The target is cytochrome c from Hyphomicrobiales: MSLLLAAGLVSASSASAQTQKEEHEEQKVTLRAIMSHLGAEYLRLTNALLIDDFKALQESAKAIEGHPLPDEIIAAIKDKLGKSFHGFERVDEESHRAAADLARRAAAKDIVGAAKAFGSLAQGCVSCHKQFRATLRPLSD

The starting binder is a nanobody, numbered sequentially along its chain: DVQLVESGGGLVQPGGSLRLSCAASESISGIKLLAWYRQGPGEQRELVAVIWASDSAVYADSVKGRFTISRDNAKNMVYLLMSNLRPEDTAVYYCNRNGAKPWGQGTQVTVSS

All structures and effects described here are computed predictions, and real binding may differ.

The first mutant combines V58Y in CDR2 with N98Q and G99S in CDR3, and is predicted to destabilize the complex greatly. In the starting binder, Val58 rests against the target's Ala33, Ile34 and His37, while Asn98 lies against Pro70 and hydrogen-bonds to Asp71. Gly99 has no stable partner. Larger side chains may disturb both patches, but the mutant has no reliable pose to show this.

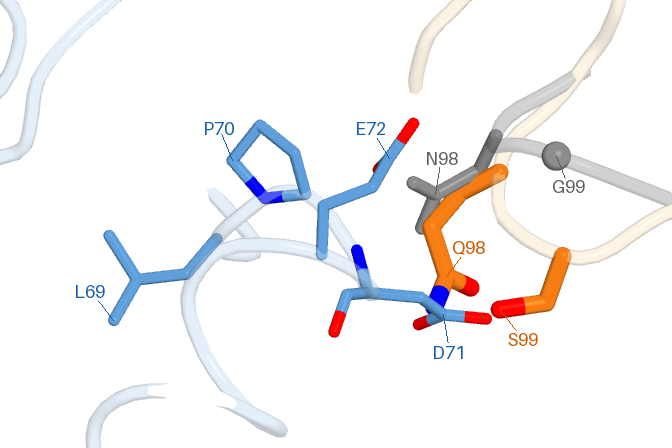
N98Q and G99S overlaid on the earlier pose near target Pro70 and Asp71, with old side chains gray, new ones orange and target residues blue. In every panel, a dashed line is a polar contact in that particular model; only those that persist from model to model count as bonds in the text.

With W52Y and V58L, both in CDR2, the nanobody is far less likely to bind, by the model. Its Trp52 normally covers the target's Ile34, His67 and Pro68 and hydrogen-bonds to the Pro68 backbone. Tyrosine offers a smaller ring and a differently placed donor, while leucine lengthens position 58. Either could explain why no convincing complex forms.

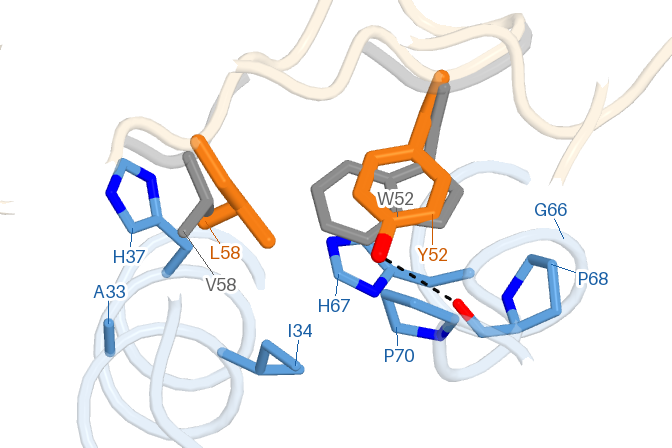
W52Y and V58L beside target Ile34, His37, His67 and Pro68.

Pairing D55G with V58L in CDR2 is expected to hurt badly, leaving the binder's placement uncertain. Its Asp55 has no consistent target contact to lose, so suspicion falls on Leu58, which may fit the target helix at Ala33 and Ile34 less well than compact valine. Neither swap is tested alone.

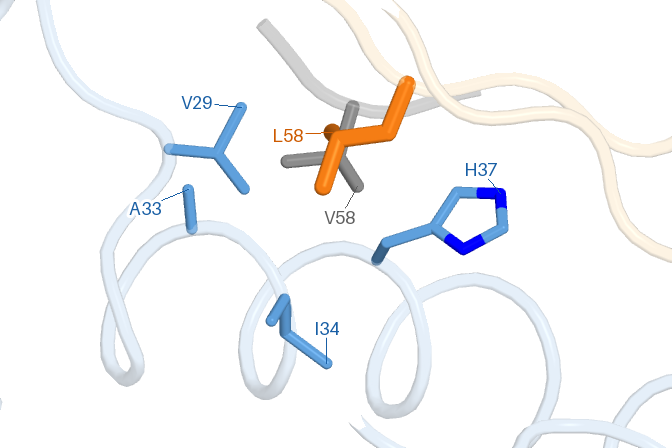
V58L with target Val29, Ala33, Ile34 and His37.

The single CDR2 swap Y59L is predicted to stabilize the complex. The binder's Tyr59 only grazes the target's Val29 and Ala33, and leucine keeps just the light touch on Val29. These contacts do not explain the gain. The mutant becomes the current lead.

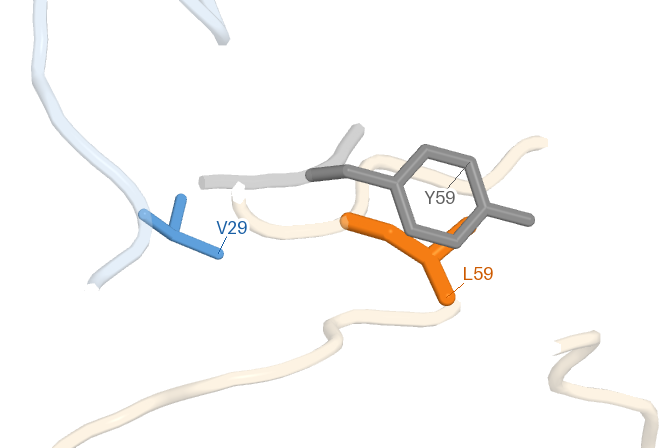
Y59L next to target Val29.

Adding L33E in CDR1, W52Q and N98Y to the current lead makes binding far less likely, by the model. The binder's Leu33 sits on the target's Pro70, a nonpolar ring that offers little to a charged glutamate. Glutamine also gives up the broad face of Trp52, and tyrosine replaces the Asn98 side chain that bonds to target Asp71. No dependable pose remains to separate these effects.

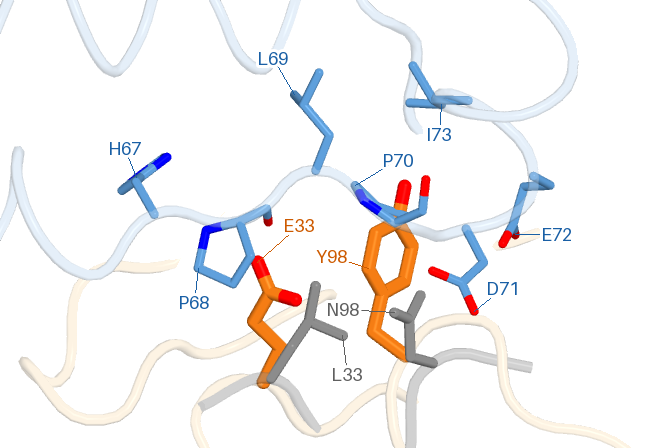
N98Y and L33E superimposed on the earlier pose around target Pro68, Pro70 and Asp71.

A large destabilization is predicted for W52V, S54F and N98S, and the model cannot place this mutant with confidence. Valine lacks the reach and hydrogen-bond donor of the binder's Trp52. In the same loop, phenylalanine may crowd the spot where Ser54 meets the target's Ala63, and serine at 98 may fall short of target Asp71.

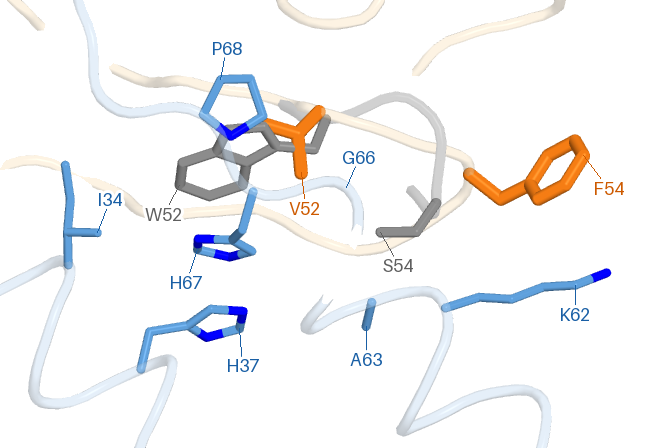
W52V and S54F set on the earlier pose, with target Ile34, Ala63, His67 and Pro68.

The mutant carrying L33K, A57V and N98Y is expected to hurt the interaction severely. Lysine, like glutamate before it, would bring a charge to the target's Pro70, whereas the binder's Ala57 in CDR2 only brushes target His37. Both charged variants include Tyr98 and neither docks reliably, so charge at 33 is only one possible cause.

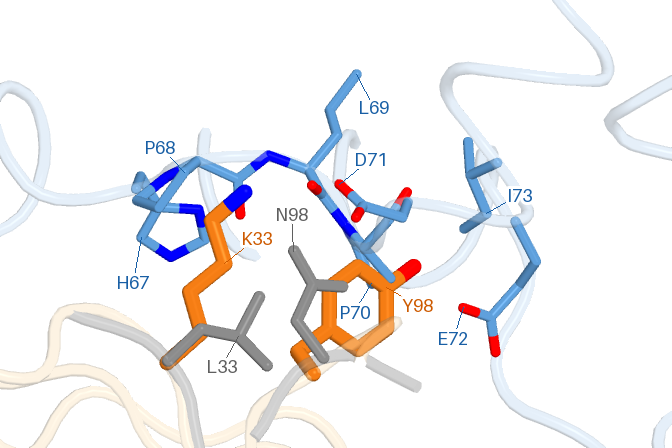
N98Y and L33K overlaid on the earlier pose near target Pro68, Pro70 and Asp71.

W52L with L59M is much less likely to bind, by the model, and yields no trustworthy pose. The binder's Leu59 is marginal to the interface, making the loss of Trp52 the likelier cause. Leucine keeps the hydrophobic character but can neither match the indole's flat surface nor donate its hydrogen bond to the target's Pro68.

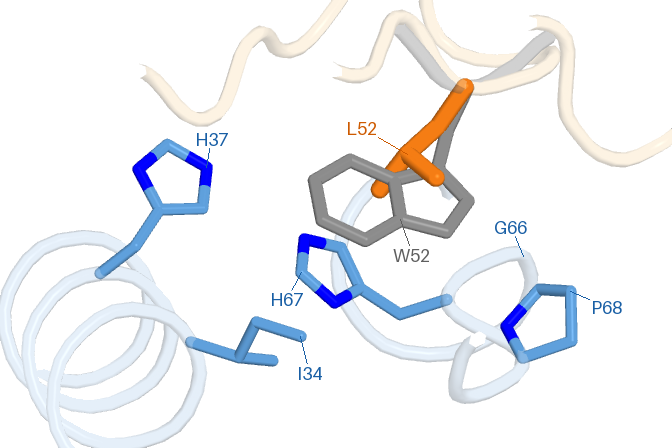
W52L placed on the earlier pose among target Ile34, His67 and Pro68.

Together, A57P and V58M are predicted to destabilize the complex sharply. In the current lead, Val58 nestles among the target's Val29, Ala33, Ile34 and His37. Methionine may be too long for this space, and proline may distort the adjacent CDR2 backbone, though the pose is too uncertain to tell.

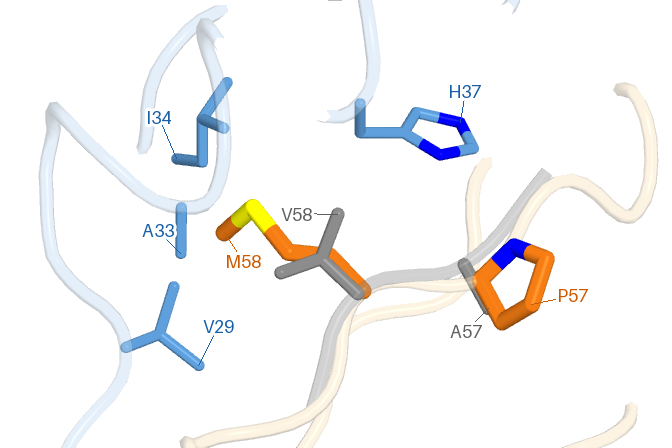
V58M and A57P superimposed on the earlier pose beside target Val29, Ala33, Ile34 and His37.

The combination of S56G in CDR2 with N98R and A100K in CDR3 is expected to help. Arg98 forms a salt bridge and a backbone-to-backbone hydrogen bond with the target's Asp71, and Lys100 reaches the same carboxylate, where alanine had no lasting contact. Gly56 gives up serine's hydrogen bond to target His37, which the binder's Trp52 now touches, and Val58 loses contact with target Ile34. Charge pairing plausibly outweighs the losses, although no swap is isolated. All three pass into the current lead.

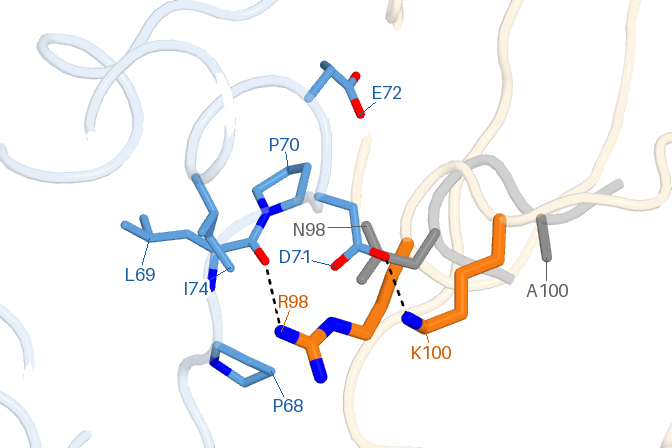
N98R and A100K with target Pro70, Asp71 and Glu72.

Introducing D55G and R98G next makes the nanobody more likely to bind, by the model. Gly98 loses arginine's salt bridge but retains the backbone hydrogen bond to the target's Asp71, which still pairs with the binder's Lys100. One positive partner therefore seems sufficient. Position 55 remains without a regular contact, and the contacts do not account for the improvement. This mutant is now the current lead.

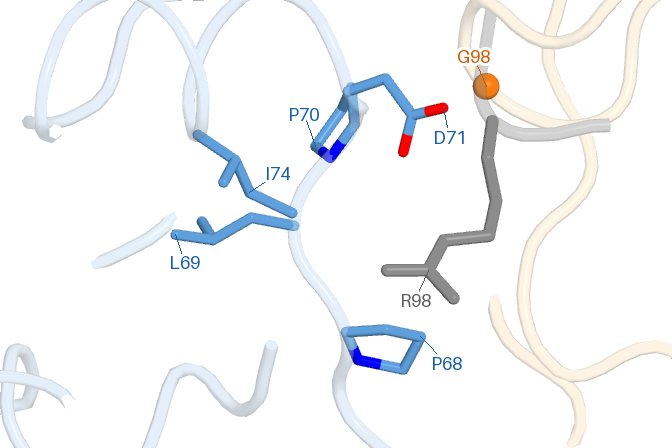
R98G near target Leu69, Pro70 and Asp71.

L33I, G56P and G98V are expected to hurt considerably, and no credible pose emerges. The binder's Leu33 now spans the target's Pro68, Leu69 and Pro70, a fit that isoleucine's different branching may spoil. Replacing both glycines also restricts the binder's backbone beside target His37 and Asp71.

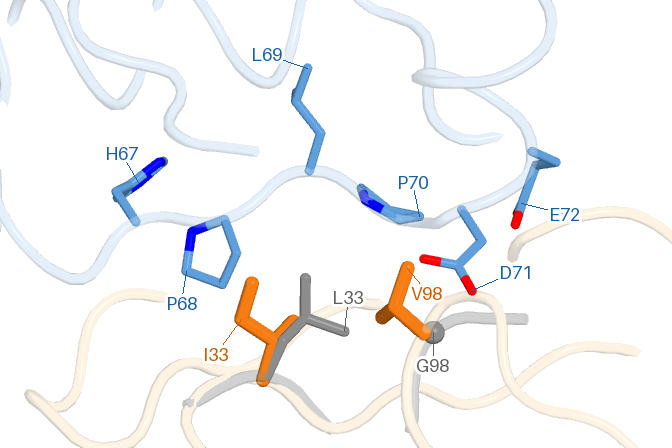
L33I and G98V overlaid on the earlier pose along target Pro68 to Asp71.

On its own, G98W is predicted to destabilize the complex strongly. The binder's Gly98 meets the target's Asp71 through its backbone, and with tryptophan there the model finds no settled arrangement. Since long, flexible arginine is accommodated in an earlier design, the difficulty is probably the indole's rigid bulk.

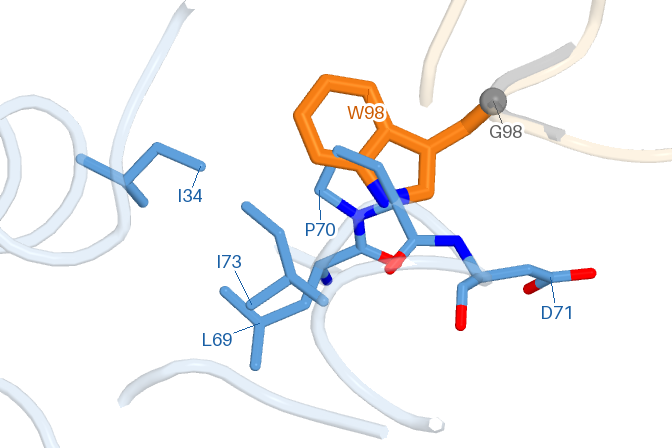
G98W set on the earlier pose beside target Leu69, Pro70 and Asp71.

By the model, S54F with G98V leaves the nanobody far less likely to bind. Both swaps enlarge small binder residues, Ser54 against the target's Ala63 and Gly98 against Asp71. Crowding at either site could explain the lack of a well-defined pose.

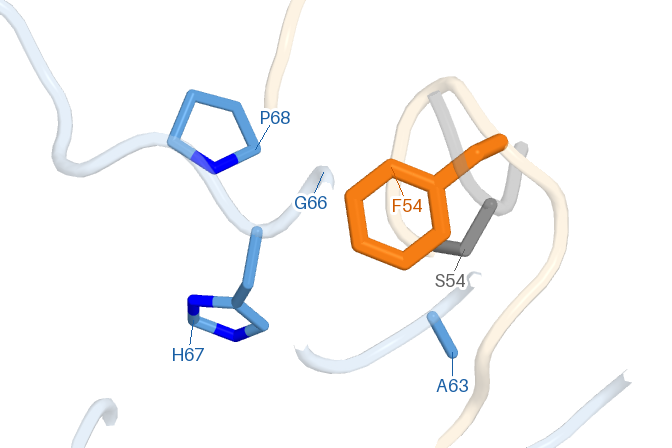
S54F with target Ala63, Gly66, His67 and Pro68.

A mutant with L33V, A57E and K100F is expected to hurt markedly. Val33 keeps only the target's Pro70 from the stretch leucine covers, and Glu57, like alanine, merely skims His37. Phe100 trades the Asp71 salt bridge for contacts with target Gln27, Glu72 and Ile73. The binder's framework also loses hydrogen bonds, from Asp61 to target Glu26 and from Ser62 to Gln27. The new aromatic contacts apparently cannot offset these losses.

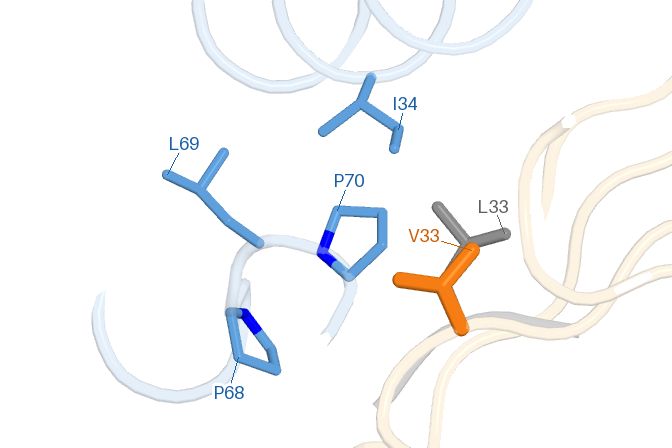
L33V, with the old binder laid onto the new pose, near target Ile34, Pro68, Leu69 and Pro70.

The best design overall carries D55G, S56G, Y59L, N98G and A100K. It has a confidently modelled interface and is predicted to be far more likely to bind than the start: DVQLVESGGGLVQPGGSLRLSCAASESISGIKLLAWYRQGPGEQRELVAVIWASGGAVLADSVKGRFTISRDNAKNMVYLLMSNLRPEDTAVYYCNRGGKKPWGQGTQVTVSS

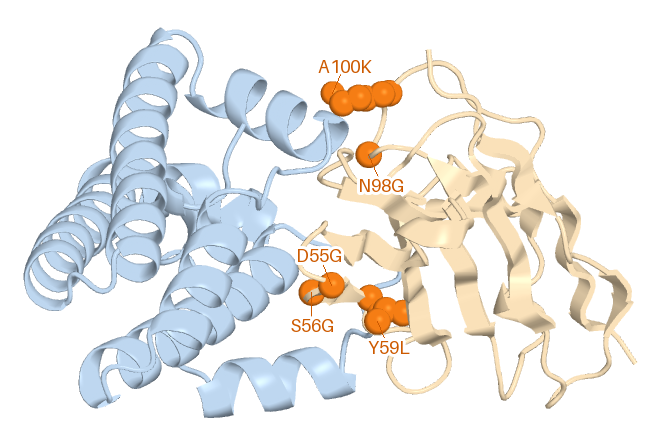
The whole final complex, with the target pale blue, the binder pale orange and side chains that differ from the start as orange spheres.

Against this target, the predictions favor a nonpolar center made of binder Trp52 over target Ile34, His37, His67 and Pro68, Leu33 along Pro68 to Pro70, and compact Val58 against Val29, Ala33 and His37. They favor small Ser54 beside target Ala63, glycines at 55 and 56, and leucine over tyrosine at 59. At the target's acidic Asp71, the preferred pairing is a backbone hydrogen bond from Gly98 and a salt bridge from Lys100. The framework contributes too, with Tyr37 hydrogen-bonding to target Glu72, and Leu47 and Ala60 to Ser62 holding the target loop from Glu26 to Val29.

The clearest thing to avoid is tryptophan at 98. Replacing Trp52 or Leu33, enlarging Ser54 or Val58, placing proline in CDR2 and exchanging Lys100 for phenylalanine are also disfavored, though that evidence comes only from combined swaps.